Mutational analysis of a minibinder against an archaeal histone

The target is a histone from Candidatus Aenigmatarchaeota archaeon.

Target sequence: MSLPLKTVERILREAGAVRVSRSASQELAAFLERFVSKLSKEAFEIAEHSGRKTVTDSDILLARKRLQKI

Starting binder sequence: MSKKERIIAIILDILSLAFIFFLKENKDNPNENSLLILKAFMKQTEKLLEKNGVKDKEFLETYKFMKEKYEEYKKKVEEKESS

Backbone model:
């Protein structure tokens, strides 16, 4: 799932940018897509190891710790 | 802990992790776009804590950590532009 570029643009303006370049908005959107994919993949693998098909908050926490270490 | 506090903690963990990952990807290439994006993560964290009236010490320390790293990165951007 990717964020709409207008949403990303608004977030950057709220952080203090007077004008938001297209490259900054594209960079943040691309990063968020990579980040969410990576976190979800790790959380899903943890759930599968436990014999589950549902990701829990504990799976997300452990996935976070794994990604932080790498 | 309450269900509300657990949800806030999860969102804060995600925001801080995203901040750290982005910083890690860009720490060797200081630039204005990256600085703005780090500020955006920091601003969203601030809004989360304010909106929910958070006074919890661990949550506020997470924000303080993000602010410290943001300021370090900002100095690197300023040094690169002033050389």
């Amino acid at each position: 799932m990717s964020l709409p570029l207008k949403t990303v643009e608004r977030i950057l303006r709220e952080a203090g940018a007077v004008r938001v370049s297209r490259s900054a908005s594209q960079e943040l959107a691309a990063f968020l897509e990579r980040f969410v994919s990576k976190l979800s993949k790790e959380a899903f693998e943890i759930a599968e190891h436990s014999g589950r098909k549902t990701v829990t908050d504990s799976d997300i926490l452990l996935a976070r710790k794994r990604l932080q270490k790498i | 802990m309450s269900k509300k506090e657990r949800i806030i903690a999860i969102i804060l963990d995600i925001l801080s992790l995203a901040f750290i990952f982005f910083l890690k990807e860009n720490k060797d290439n200081p630039n204005e776009n990256s600085l703005l994006i780090l500020k955006a993560f920091m601003k969203q964290t601030e809004k989360l804590l304010e909106k929910n009236g958070v006074k919890d010490k661990e949550f506020l320390e997470t924000y303080k950590f993000m602010k410290e790293k943001y300021e370090e990165y900002k100095k690197k951007v300023e040094e690169k532009e002033s050389s």

All structures and binding outcomes described here are computed predictions, not measurements.

With F22L+N33A+L36I, the binder is predicted to bind less avidly than the starting design, which remains the reference. Before mutation, F22 rests on target F31, N33 hydrogen bonds to target S23, and L36 lies against target L12 and A17. The variant cannot be placed reliably, but alanine cannot supply that side-chain hydrogen bond, which may contribute to the loss.

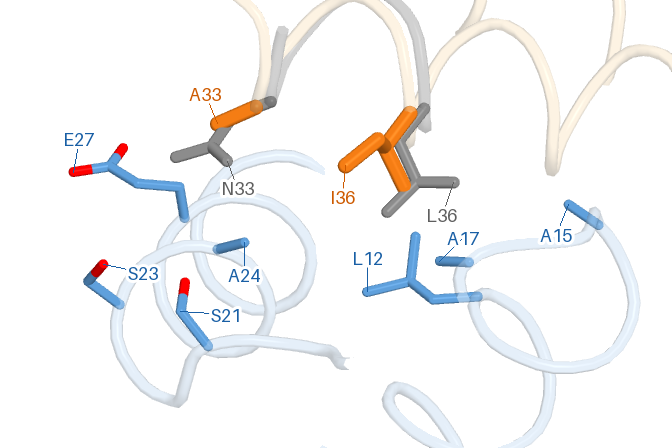
L36I and N33A near target L12, A17, S23 and A24, with old side chains in gray, new ones in orange and target residues in blue. Each close-up shows one of several predicted models, with close polar atoms joined by dashes; only those that persist from model to model count as bonds in the text.

The computed effect of R6Q+K47R is neutral, and the reference stands. The salt bridges from R6 to target D57 and from K47 to target E14 both disappear, suggesting that neither is essential. K47 also lies near the like-charged target R10, so relief of that repulsion may offset some of the cost.

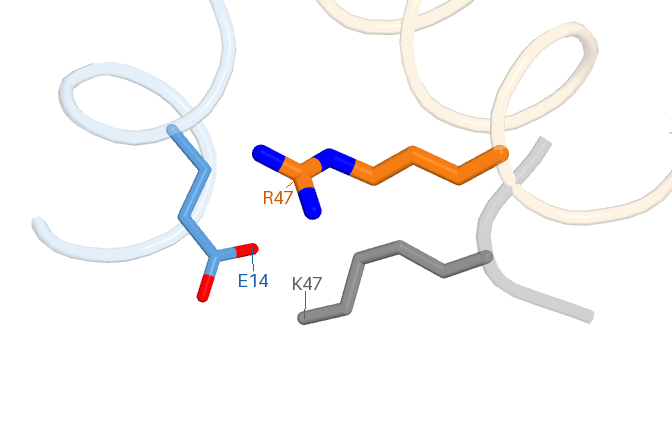
K47R beside target E14.

For F21T+K43V, predicted binding is higher, and this variant becomes the reference. In helix 1, F21 contacts target F31, F35, K38 and L67, whereas the smaller threonine keeps only F31. In helix 2, valine settles against target A15, which lysine only grazes. Better nonpolar packing there or less crowding at binder position 21 could explain the gain.

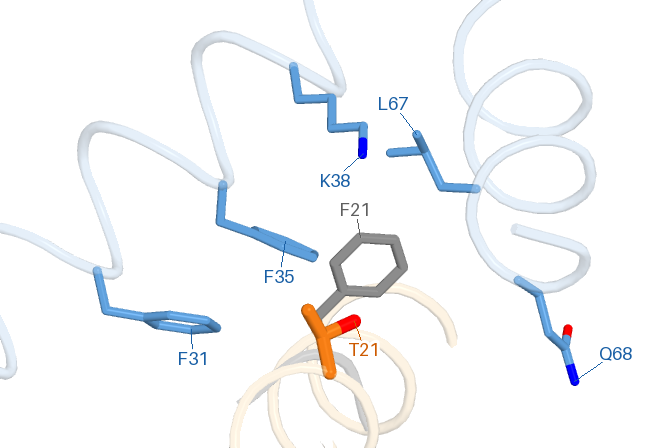
F21T among target F31, F35, K38 and L67.

L17M+K39W gives a looser binder in the model and is discarded. L17 nestles among target F35, R64, L67 and Q68, while K39 hydrogen bonds to the backbone of target A15. The new contacts are uncertain, but flexible methionine may fill the leucine site less well, and tryptophan may be too bulky to replace lysine.

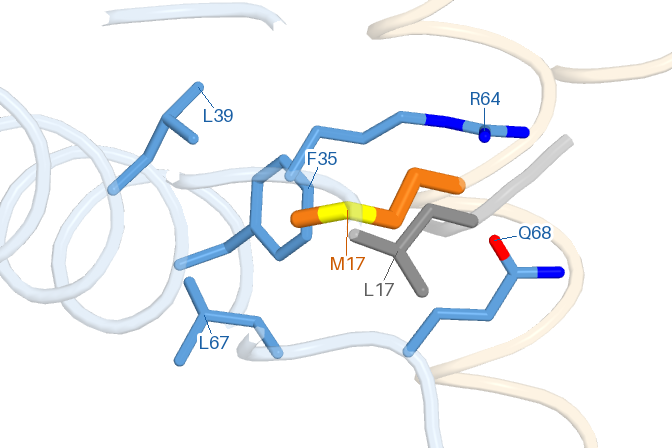
L17M among target F35, R64, L67 and Q68.

If K24L+E25L is applied, binding is expected to go down, so the reference is kept. K24 only brushes target I70, but E25 lies on target F31 and forms a salt bridge with target R34. No dependable pose emerges, although leucine's inability to pair with arginine is a plausible cost.

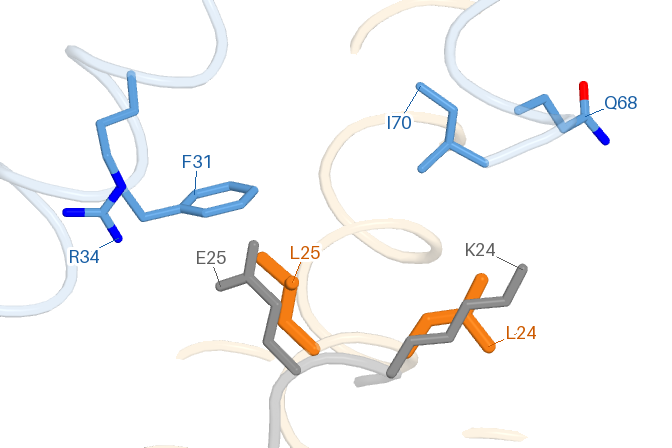
E25L and K24L near target F31, R34, Q68 and I70.

F22Y+N33T is predicted to leave binding unchanged and is not adopted. Tyrosine preserves the ring contact with target F31 and adds a hydrogen bond to target E27. Threonine stays against target A24 but loses the bond to target S23, so the two changes may cancel.

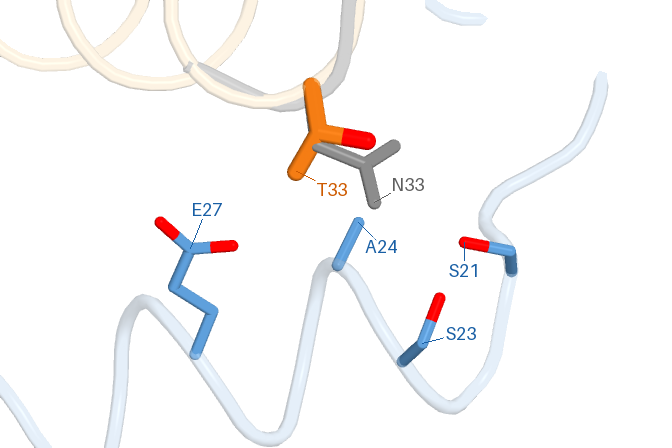
N33T near target S21, S23, A24 and E27.

With L17W+A18Y+L36V, the binder is expected to bind far less avidly, and the mutations are dropped. L17 and A18 both meet target F35, and L36 covers target L12 and A17. The variant has no trustworthy pose. Two large rings may overcrowd the surface around target F35, while valine may fall short of leucine's partners.

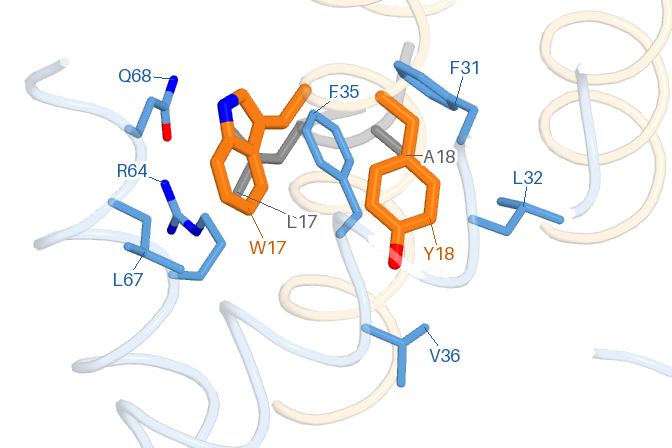
L17W and A18Y near target F31, F35, R64 and L67.

The modelled effect of N33A+F41L is unfavorable, leaving the reference in place. N33 bonds to target S23, and F41 occupies a hydrophobic patch formed by target L28, F31 and L32. The new arrangement is unresolved, but the missing polar group, poorer coverage of the patch, or both could be responsible.

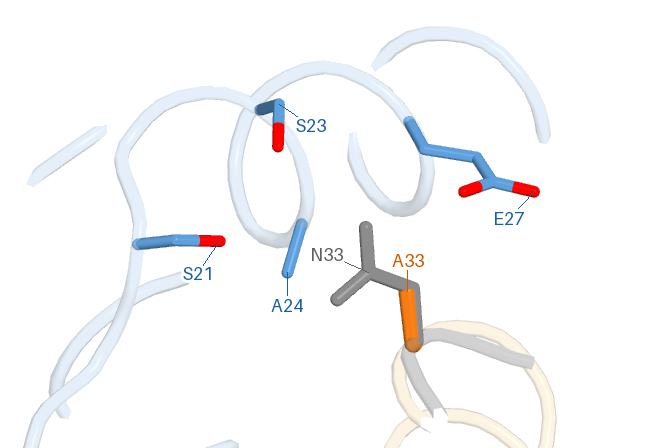
N33A near target S21, S23, A24 and E27.

For S16A+K27E, computed binding is steady, and the reference is unchanged. S16 only skims target R64, and alanine makes no lasting contact. Binder position 27 lies in a loop and does not engage the target with either charge, which probably explains why the reversal is tolerated.

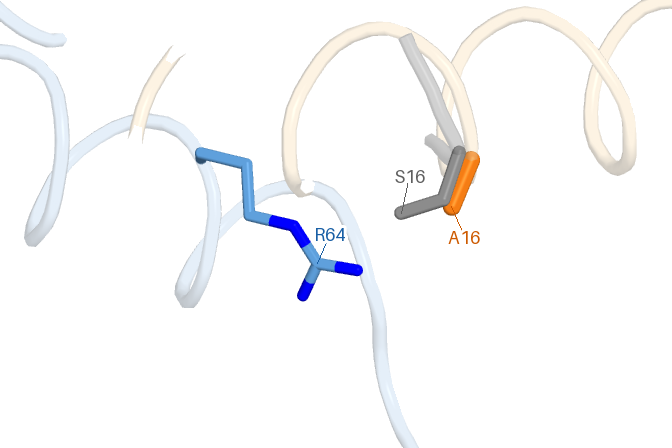
S16A beside target R64.

S34K+F59H yields a tighter binder in the prediction and becomes the reference. Serine scarcely reaches target E27, whereas the longer, positive lysine lies against it and forms a salt bridge, although binder Q44 loses contact with target I11. Binder position 59, in helix 3, has no stable target contact before or after. The charge pair is thus the likelier cause, though it is not tested alone.

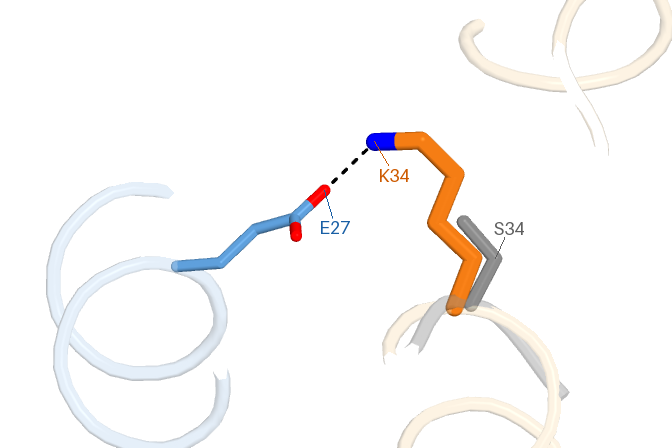
S34K beside target E27.

If A9S+D13N is introduced, binding is expected to stay flat, and the pair is not retained. Binder position 9 makes no persistent contact with either side chain. Asparagine replaces the salt bridge from D13 to target R64 with a hydrogen bond and keeps the packing, suggesting that a neutral polar partner suffices.

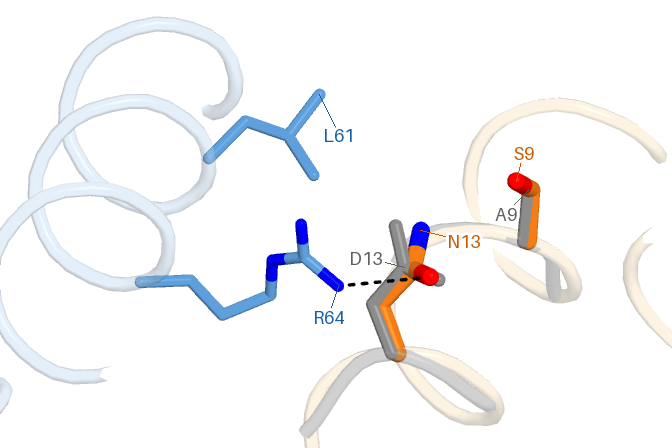
D13N and A9S near target L61 and R64.

I37V+A40I is predicted to weaken binding greatly and is rejected. Valine keeps target L28 but loses target E27, while isoleucine presses on target I11, L12 and A15, which A40 hardly touches. Despite some new contacts elsewhere, K34 loses its salt bridge and K39 its hold on target A15. The added bulk may displace helix 2, though shortening I37 could also matter.

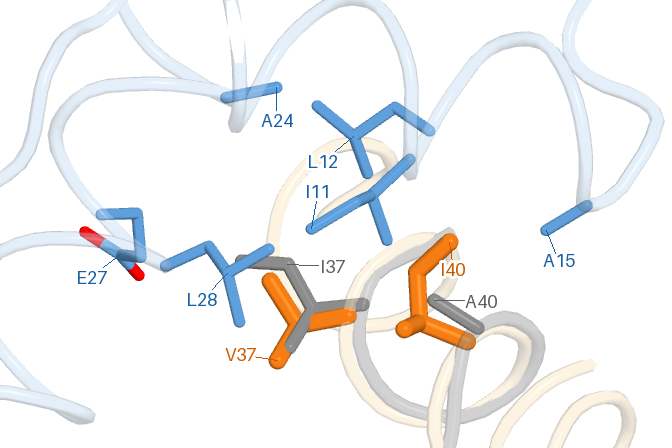
I37V and A40I near target I11, L12, A15, E27 and L28.

With I10M+A40G, the binder is modelled to bind much as before, and the reference stays. Methionine shifts the contact of binder position 10 from target D57 to target I60. Glycine, like alanine, sits lightly by target I11 and A15, consistent with a site that suits small residues.

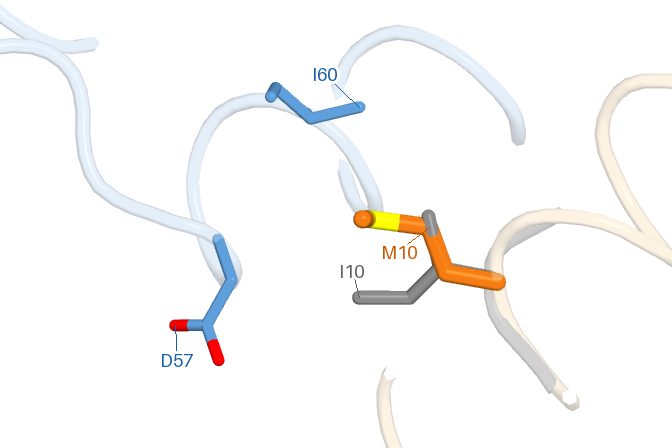
I10M near target D57 and I60.

The computed effect of F22N+I37F+F41S is strongly unfavorable, and the variant is set aside. F22, I37 and F41 together cover target L28, F31 and L32. No reliable complex is obtained, but exchanging two rings for small polar groups probably uncovers this hydrophobic surface, and a new ring in place of I37 may fit poorly.

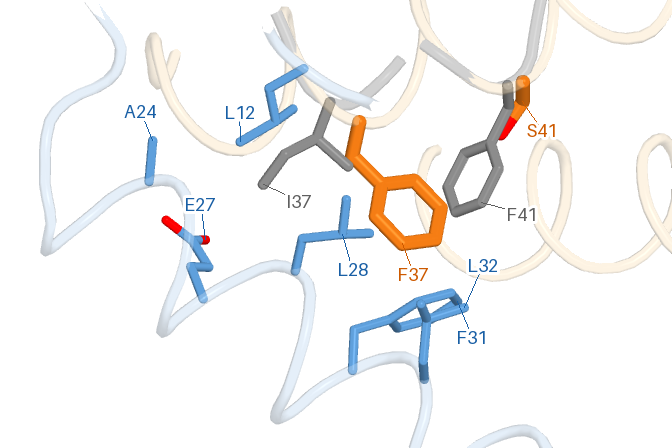
I37F and F41S, laid onto the earlier design's pose, near target E27, L28, F31 and L32.

For R6L+D13I, predicted binding is lower, so neither mutation is kept. Salt bridges to target D57 and R64 give way to nonpolar contacts with those residues and target L61. Binder I14 also loses target F35, and L17 loses target Q68. Because earlier variants tolerate a neutral amide at either position, the penalty may come from placing hydrophobic groups against charges.

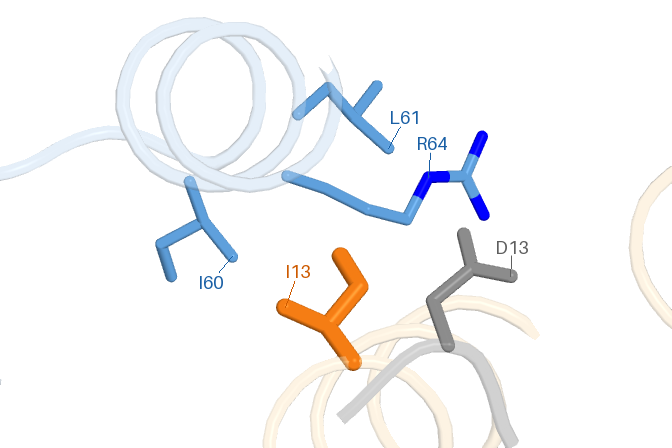
D13I near target I60, L61 and R64.

I10K+F22G produces a far looser binder in the model and is not carried forward. I10 contacts target D57, and F22 contacts target F31. Lysine could in principle pair with the aspartate, but no credible pose supports this. Glycine removes the aromatic contact and may also destabilize helix 1.

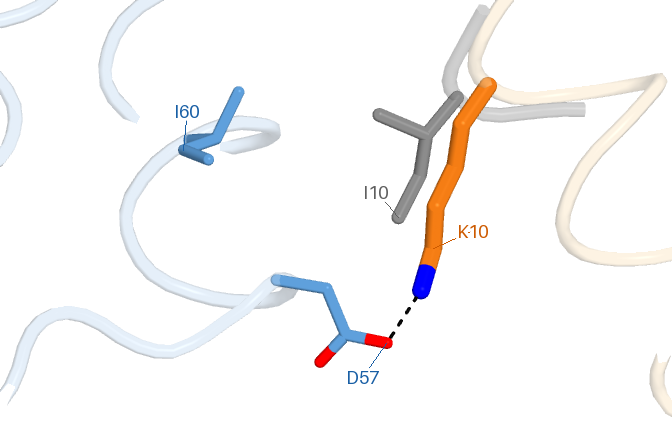
I10K near target D57 and I60.

If D13N+S16A+T62D is applied, binding is predicted to rise sharply, making this variant the reference. N13 hydrogen bonds to target R64, A16 remains marginal, and D62 reaches from helix 3 to form a salt bridge with the same arginine, where threonine has no steady contact. Binder R6, I10 and I20 gain packing against target D57, I60 and Q68, respectively. D13N and S16A each appear in earlier neutral variants, which points to T62D, although the three may act together.

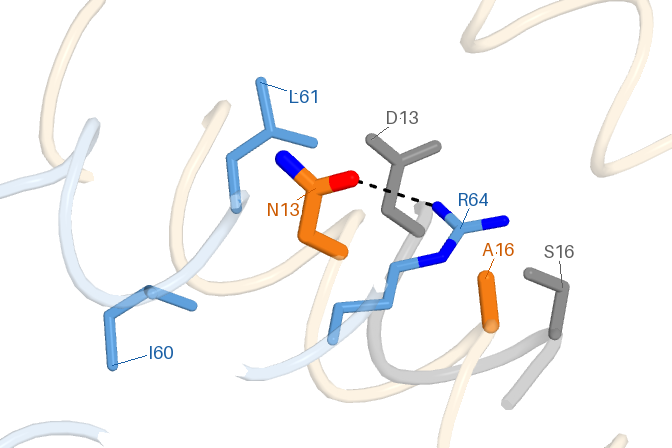
D13N and S16A near target I60, L61 and R64.

The best design overall carries D13N+S16A+F21T+S34K+K43V+F59H+T62D. It is predicted to bind far better than the starting design, and its interface is modelled with confidence.

Final binder sequence: MSKKERIIAIILNILALAFITFLKENKDNPNENKLLILKAFMVQTEKLLEKNGVKDKEHLEDYKFMKEKYEEYKKKVEEKESS

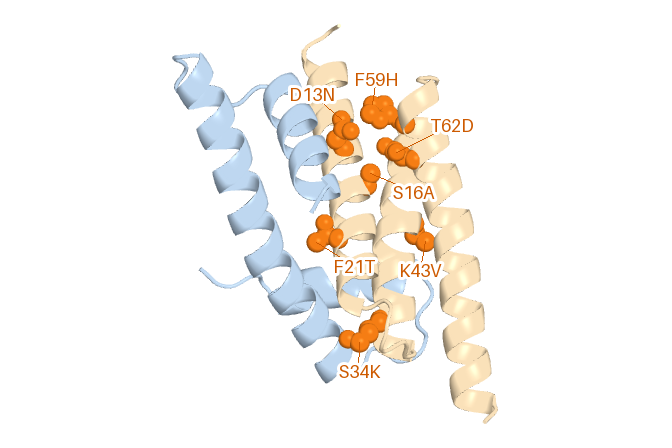
The final complex, with the target in pale blue, the binder in pale orange and side chains that differ from the start as orange spheres.

Against this histone, the predictions favor a closely fitted hydrophobic center. On the binder, this means leucine at 17 and alanine at 18 against target F35, an aromatic ring at 22 against target F31, and I37 and F41 over target L28, F31 and L32. Nearby, binder L36, a small residue at 40 and V43 suit the surface around target L12 and A15, while threonine suffices at 21.

Around this center, the predictions favor complementary polar groups: binder E25 for target R34, K34 for target E27, K39 for the backbone of target A15, a polar residue at 33 near target S23, and N13 with D62 for target R64. They disfavor bulky replacements at binder positions 17, 18 and 40, loss of the rings at 22 and 41, and hydrophobic residues facing target charges at 6, 13 and 25. Since every variant combines mutations, these preferences for individual positions remain inferences.